Mutating a minibinder against a putative phage abortive infection protein

The target, a putative phage abortive infection protein from Desulfovibrio vulgaris, or possibly one domain of it: MCIFARIYKQHKNSIMHYYRHLYHLIKYTNKTFDDAPEKRRLYMRIIRAQFTAAEHVALFYNALYYADPEDRNEAQAAGQPAPEGQQESTTTPASKFKRLIERNELLHEMDKSMLIYPEIHEHFYDKKAYGDD

The starting design, an 83-residue helical minibinder: NEYDYFLSMYEMQLNATLAYIDNLPKDGPLSEAEKAELKRKLEENYEEIKRLAQDPASGLTVAELRRKAQRAAREVFERIFGR

Computed backbone of the complex, before any changes:
């Protein structure tokens, strides 16, 4: 939580609006085509094609601990813990945005040369996130 | 400017790495002293790159600074994990 607040302090309003919109676009695309994997893959490829190299790397880090207010409200209404409640005992972040990225391979063709710590940070996501291996 | 953006992205990645180190298992390969030394070295690397990025006389581009940061990080991890 502190990490994301520091990074986006200078551009907070624009960056927050961007990733909130992107999250909801990805979430609803994933839901809308849950039973149509070919269409889902097509639309996710279109979404992924919109990223510059820098935006792709920023997505990588912004999704790790992303906590959407509506997801929190839905969990509280159902009497469930917050969506991020499983991170304390593991070295791997766990968020709904991260799981959407993994399921839909949204880090495919991300420029890993922009990562400062690639040997560690590549493991923050399941290898499925990076596409065909 | 592009240097401010680079440093912001680097700091984000540093903080993610420090949190990762803090969450390594207690029965893992690193003692608490080794974790502290690893974090200190990574913070030291960041401060040096930040100094170079903020010094116009350094003459380094963002790409050169990124490569320098990547090499420095790899050296720290190889000394501690590669042994």

The site comprised a helical surface around target Tyr61, the loop from Leu115 to Tyr117, and the following helix bearing Ile120 and Phe124. The binder met it with helices 1 and 3. All structures and outcomes were computed, and none was measured experimentally. Each variant was made from, and compared with, the best design so far, called the baseline.

1. M9L/A73Q/F81D raised the predicted affinity and became the baseline. In helix 3, Ala73 had only rested against target Tyr117, whereas the longer, polar Gln also hydrogen bonded to Glu119 and the Ile116 backbone. Binder Leu9 kept target Ala58 but lost Val57, and position 81 had no lasting contact either way. The new bonds may have helped, though no mutation was tested alone.

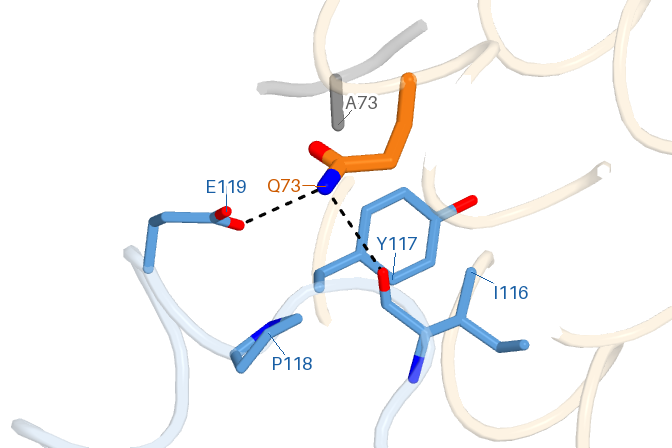
A73Q beside target Ile116, Tyr117 and Glu119, with the old side chain gray, the new one orange and target residues blue. Each close-up shows one of several predicted models, with close polar atoms joined by dashes; the text goes by what most predictions agree on, which may be fewer bonds.

2. Q70S was predicted to bind much worse. Gln70, in helix 3, had lain against target Ile116 and hydrogen bonded to the Ser113 and Leu115 backbone. The shorter Ser bonded only to the Ile116 backbone, and the binder shifted, suggesting that this particular pose relied on the reach of Gln.

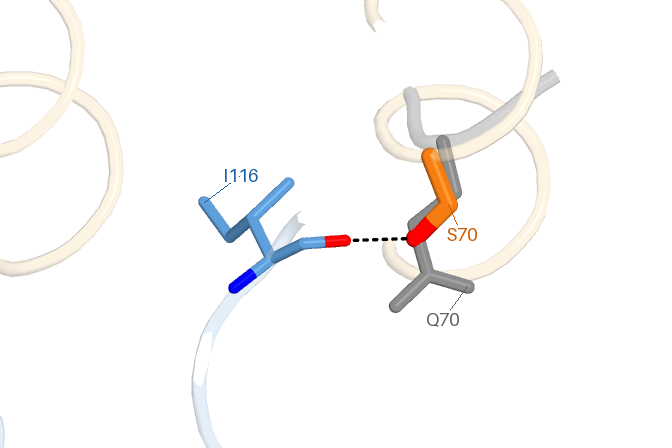
Q70S near target Ile116, with the old binder laid onto the new pose.

3. A16D was computed to be strongly unfavorable. Ala16, in helix 1, had sat against target Tyr61, and with Asp the binder could not be placed reliably. Burying a larger, charged group against that ring was probably costly.

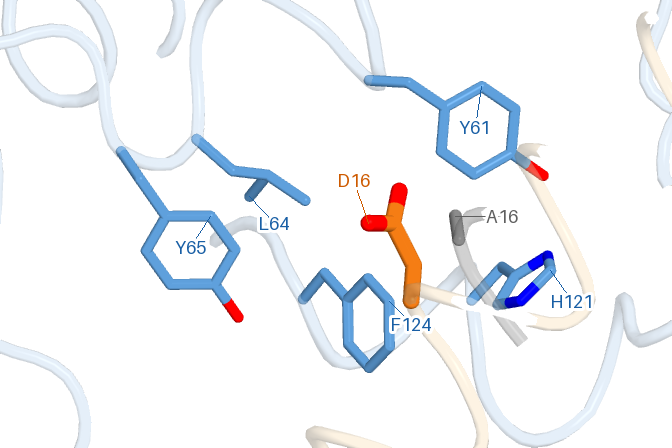
A16D among target Tyr61, Leu64, Tyr65 and Phe124.

4. With E11L, predicted affinity was far lower, and the binding geometry became uncertain. Glu11, in helix 1, had made no persistent target contact, so the contacts did not explain the cost of exchanging its charge for a hydrophobic group.

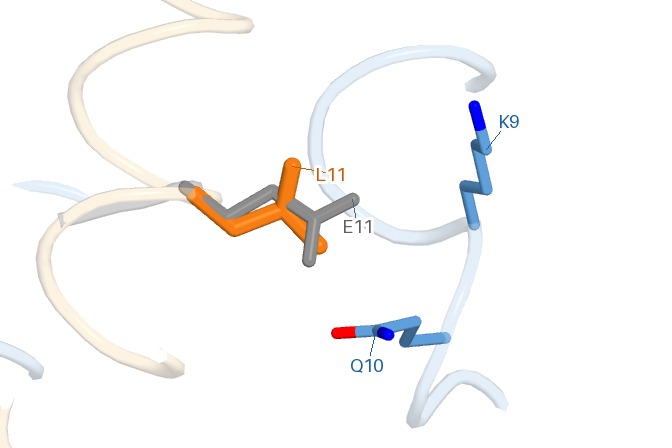
E11L near target Lys9 and Gln10, with the variant laid onto the earlier pose.

5. Y10P/N23I/R66H was expected to be a much weaker binder, and no dependable complex emerged. Binder Tyr10 had covered target Ile116 and Tyr117, binder Arg66 had met Met114 and Ile116, and binder Asn23 had no stable partner. Proline may have disrupted helix 1, but its effect was not isolated.

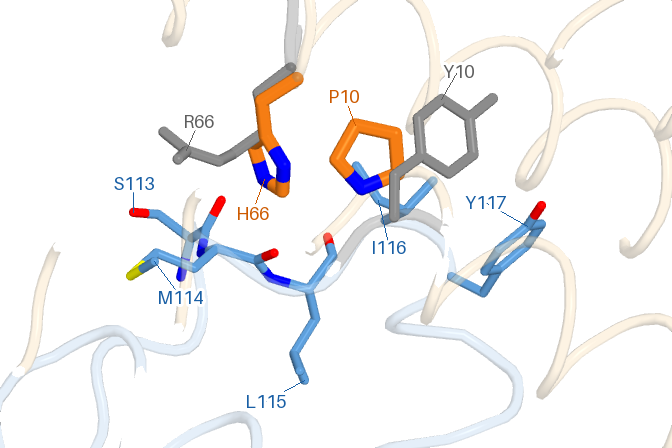
R66H and Y10P by target Ser113 to Tyr117, with the variant laid onto the earlier pose.

6. Y20F/L42Q/F77L weakened the modelled interaction. Binder Tyr20 had engaged target Ile120 and Phe124, which Phe no longer did. Position 42, in helix 2, lost a marginal contact with target Tyr117, and the smaller Leu77 only grazed target Ile120. Looser packing around Ile120 was a plausible shared cause.

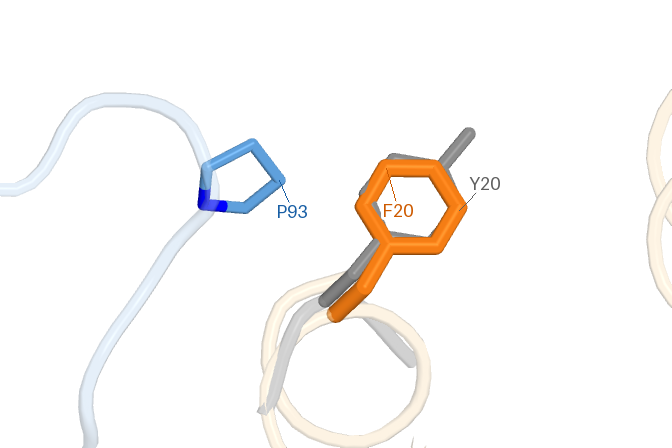
Y20F near target Pro93, with the old binder laid onto the new pose.

7. Y10F was predicted to bind better and was carried forward. Both rings lay against target Ile116 and Tyr117, so the contacts offered no explanation. Removing a hydroxyl may have suited these largely nonpolar neighbors a little better.

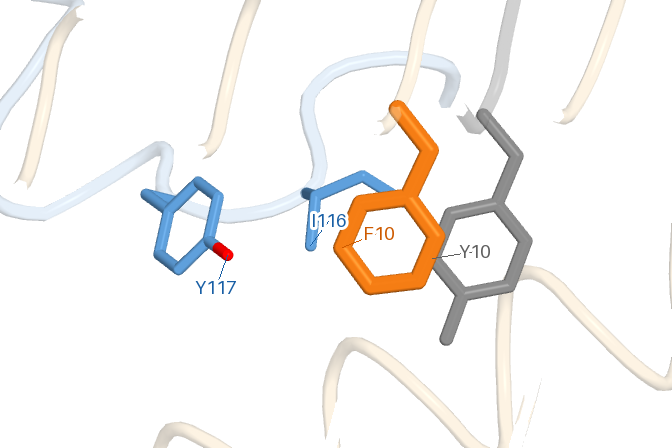
Y10F beside target Ile116 and Tyr117.

8. Q13E strengthened the modelled interaction and joined the baseline. Like Gln, Glu13 in helix 1 hydrogen bonded to target Tyr61 and the Ile116 backbone, but it added a bond to the Tyr117 backbone and contact with Ile120. A carboxylate accepts hydrogen bonds well from backbone NH groups, which may explain the gain. The binder also shifted, bringing its Glu11 into a salt bridge with target Lys12 and moving its Phe10 off Tyr117.

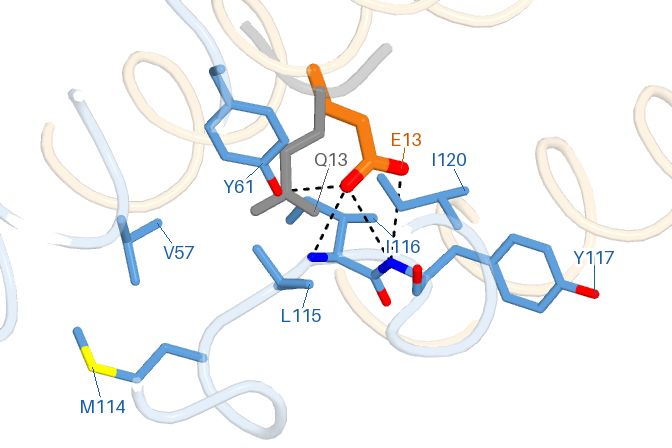
Q13E among target Tyr61, Ile116, Tyr117 and Ile120.

9. Predicted affinity fell sharply with L9I/E11D/R74I. Ile9 added target Val57 and Ala58 to the contacts Leu had made, Asp11 kept the bridge to target Lys12 and gained Tyr8, and Ile74 stayed against target Tyr117. However, binder Glu13 lost its hydrogen bonds to Tyr61 and the loop. The extra packing may have disturbed the fit nearby.

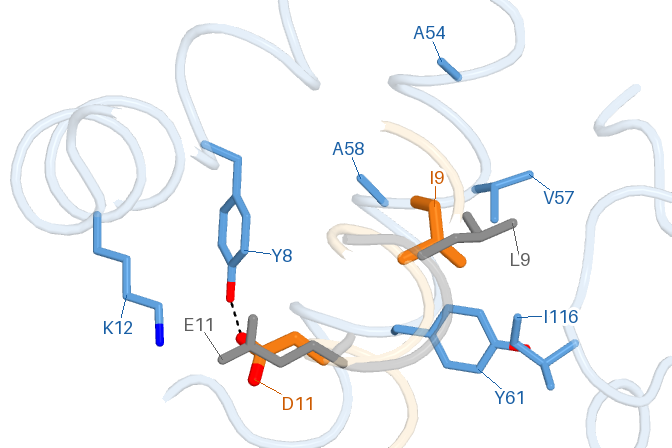
L9I and E11D near target Tyr8, Lys12, Val57, Ala58 and Tyr61.

10. Y5F/A16L/A69F was computed to be highly unfavorable. Phe5 kept target Ala5 while trading Cys2 for Met1, and Phe69 met target Ile116 more fully than Ala had. Leu16 faced the same target residues as Ala: Tyr61, Leu64, Tyr65 and Phe124. Binder Glu11 lost its salt bridge. Crowding at position 16 or 69 was possible, but unproven.

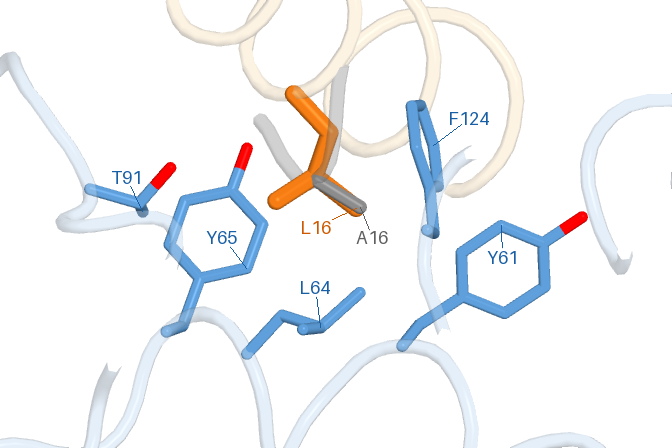
A16L among target Tyr61, Leu64, Tyr65 and Phe124.

11. E13Y made the modelled interaction much weaker. The ring touched target Tyr61, Ile116 and His121 but formed none of Glu's hydrogen bonds, and binder Arg66 lost its bond to the Met114 backbone. A bulky aromatic probably fitted poorly beside the loop's polar backbone.

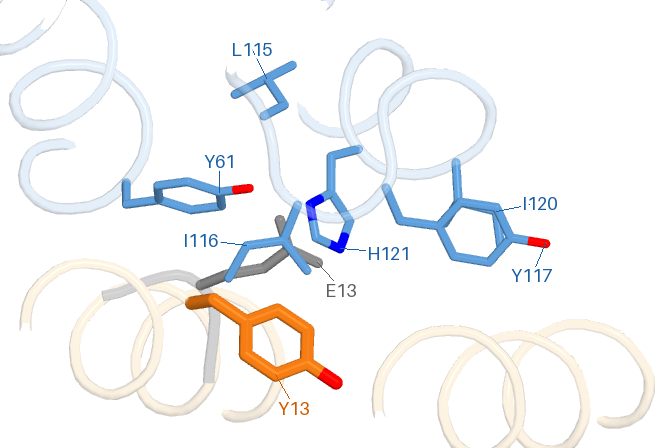
E13Y among target Tyr61, Ile116, Tyr117 and His121.

12. Y20H left predicted affinity about the same, and the baseline stood. His met target His123 and Phe124 just as Tyr had, so a smaller polar ring apparently sufficed.

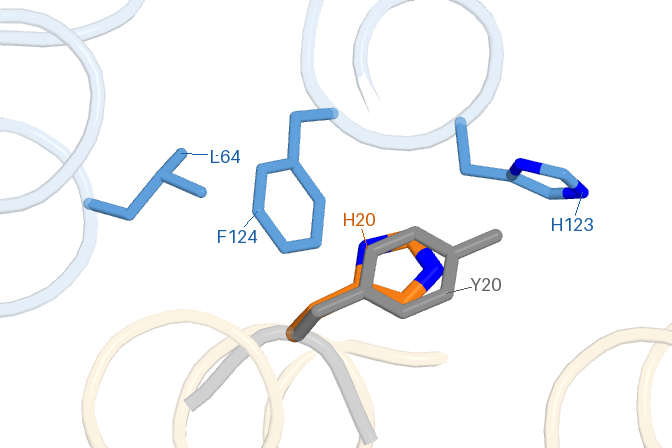
Y20H beside target Leu64, His123 and Phe124.

13. F10I/E13S/R74F was computed to be roughly neutral and was not kept. Ile10 still met target Ile116, while Phe74 only brushed target Tyr117 and Ile120. Ser13 lost Glu's hydrogen bonds, but binder Arg66 and Gln73 found new ones, to the target Ile116 backbone and His121 respectively. Glu's bonds were thus dispensable here, perhaps because a small residue left room for compensation.

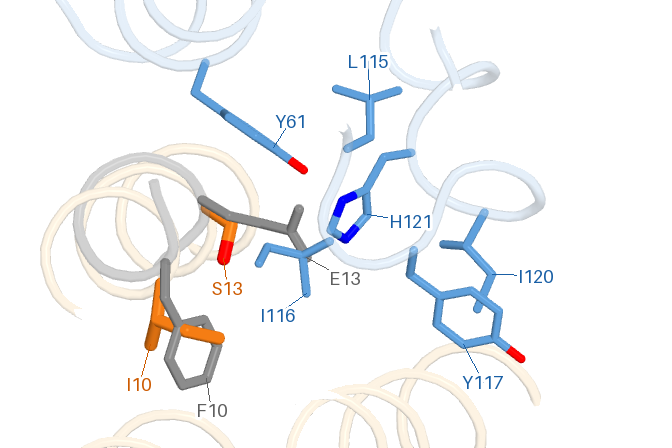
E13S and F10I near target Tyr61, Ile116 and Tyr117.

14. E13L/N23D/F77Y was predicted to bind far worse. Leu13 touched target Tyr61, Ile116 and His121 without hydrogen bonding, and position 23 lost a faint contact with target Thr92. As the binder moved, position 77 left target Tyr117, Ile120 and His123 for Phe124. Hydrophobic bulk at position 13 was a suspect, though not the only one.

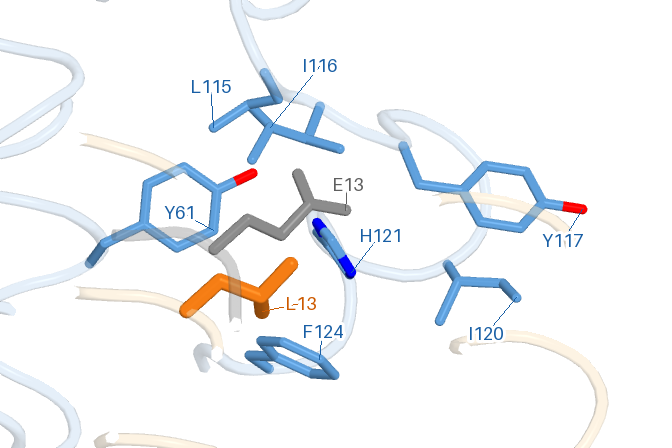
E13L among target Tyr61, Ile116, Tyr117 and His121.

15. After Y5I, the modelled interaction was essentially unchanged, so Tyr stayed. Ile gave up the contacts with target Cys2 and Ala5, suggesting that this end of helix 1 contributed little.

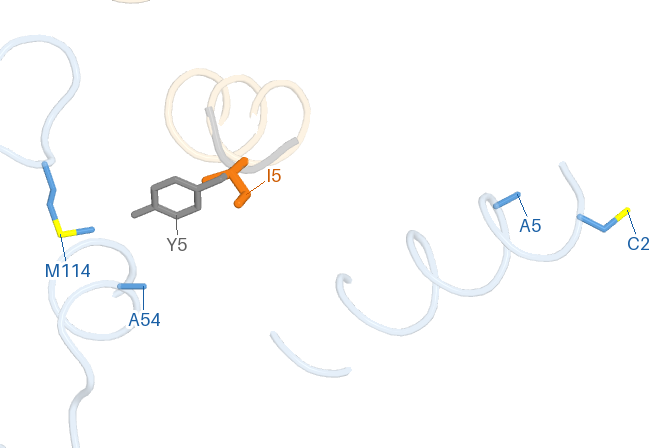
Y5I near target Cys2, Ala5, Ala54 and Met114.

16. E13L/A19Y/D81Y gave a far lower predicted affinity, with no trustworthy placement of the binder. It replaced Glu13 with a nonpolar residue, enlarged Ala19 against target Tyr65, and removed Asp81, which by then hydrogen bonded to target His123. Any of these could have contributed.

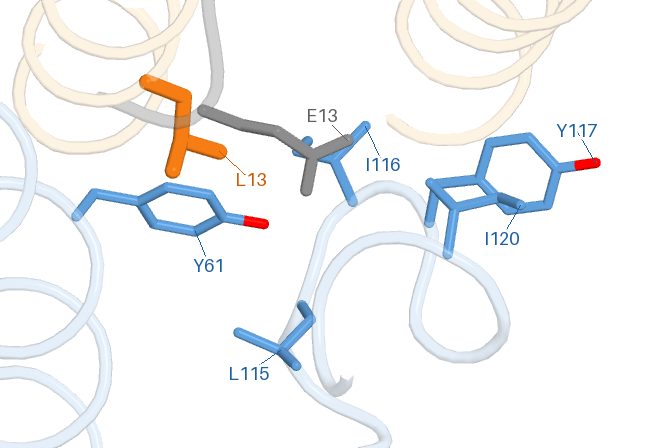
E13L near target Tyr61, Ile116, Tyr117 and Ile120.

17. F10Y/E43K/Q70S was expected to bind about as well as the baseline and was not adopted. Tyr10 kept target Ile116, and position 43 stayed clear of the target. Ser70 lost target Tyr117 but preserved the bond that Gln now made to the Ile116 backbone. The contrast with variants 2 and 7 may have reflected the pose adopted after Q13E, or compensation among the mutations.

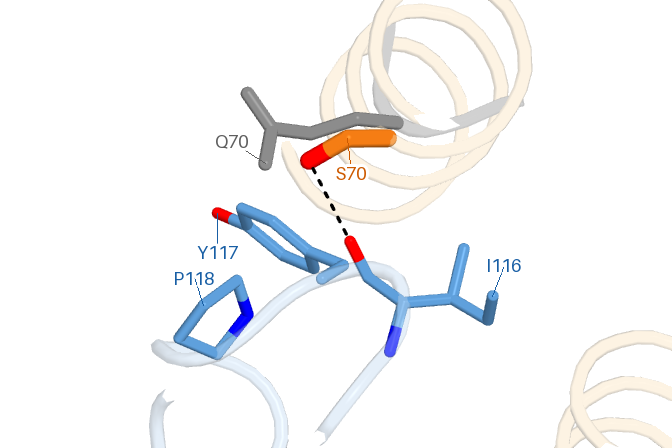
Q70S beside target Ile116, Tyr117 and Pro118.

18. L9F/F10L/M12L was computed to be unfavorable. The larger Phe9 added target Ala54 and Val57, but Leu10 hardly reached target Ile116, and Leu12 lost Met's contact with target Phe4. Binder Glu13 also lost its bond to the Ile116 backbone. The reshaped helix face may have fitted less well overall.

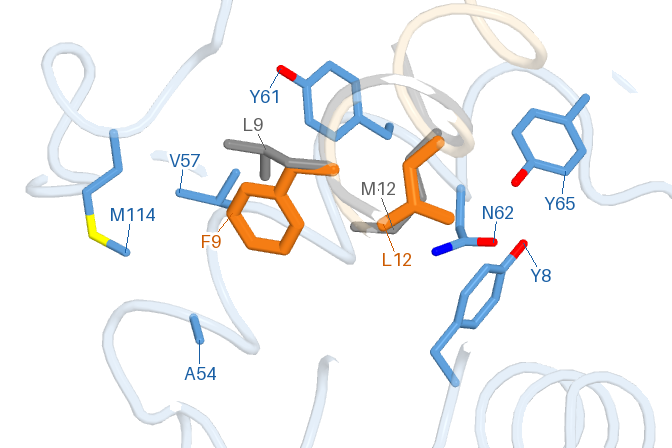
M12L and L9F near target Tyr8, Ala54, Val57 and Tyr61.

The best design was variant 8, carrying M9L/Y10F/Q13E/A73Q/F81D. It had a confidently modelled interface and was predicted to bind far better than the starting design.

Its sequence: NEYDYFLSLFEMELNATLAYIDNLPKDGPLSEAEKAELKRKLEENYEEIKRLAQDPASGLTVAELRRKAQRAQREVFERIDGR

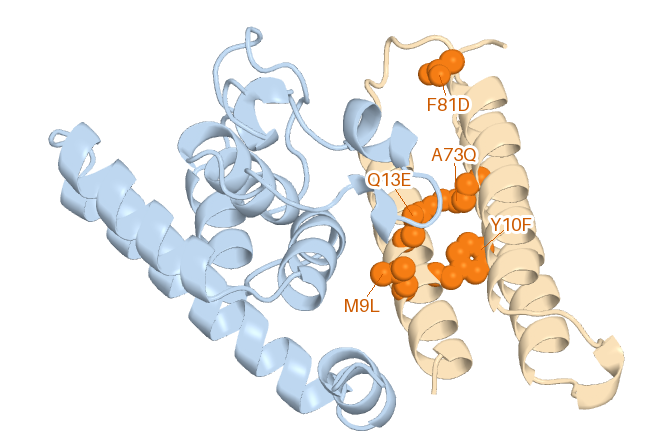
The final complex, with the target pale blue, the binder pale orange and side chains that differ from the start as orange spheres.

The predictions favored an interface centered on target Tyr61 and the loop around Ile116. Binder position 13 did best with Glu, which hydrogen bonded to both, although Ser was tolerated in one combination. Around it, the preferred design had Leu9 and Phe10 against target Ile116, Met12 reaching Phe4, Tyr8, Ala58 and Tyr61, and a small Ala16 among Tyr61, Leu64, Tyr65 and Phe124. Position 20 accepted Tyr or His, and Glu11 paired with target Lys12. From helix 3, Arg66 and Gln70 supplied hydrogen bonds to the loop backbone, Gln73 and Arg74 flanked target Tyr117, and Phe77 and Asp81 met His123, though most of these were not tested singly.

The predictions argued against Tyr at binder position 13, Asp at 16 and Leu at 11, and against Ser at 70 in the earlier pose. Leu at 13 or 16 and Pro at 10 were also suspect, but appeared only in combinations. Added hydrophobic contact was no reliable route to higher predicted affinity, especially where it accompanied the loss of existing polar bonds.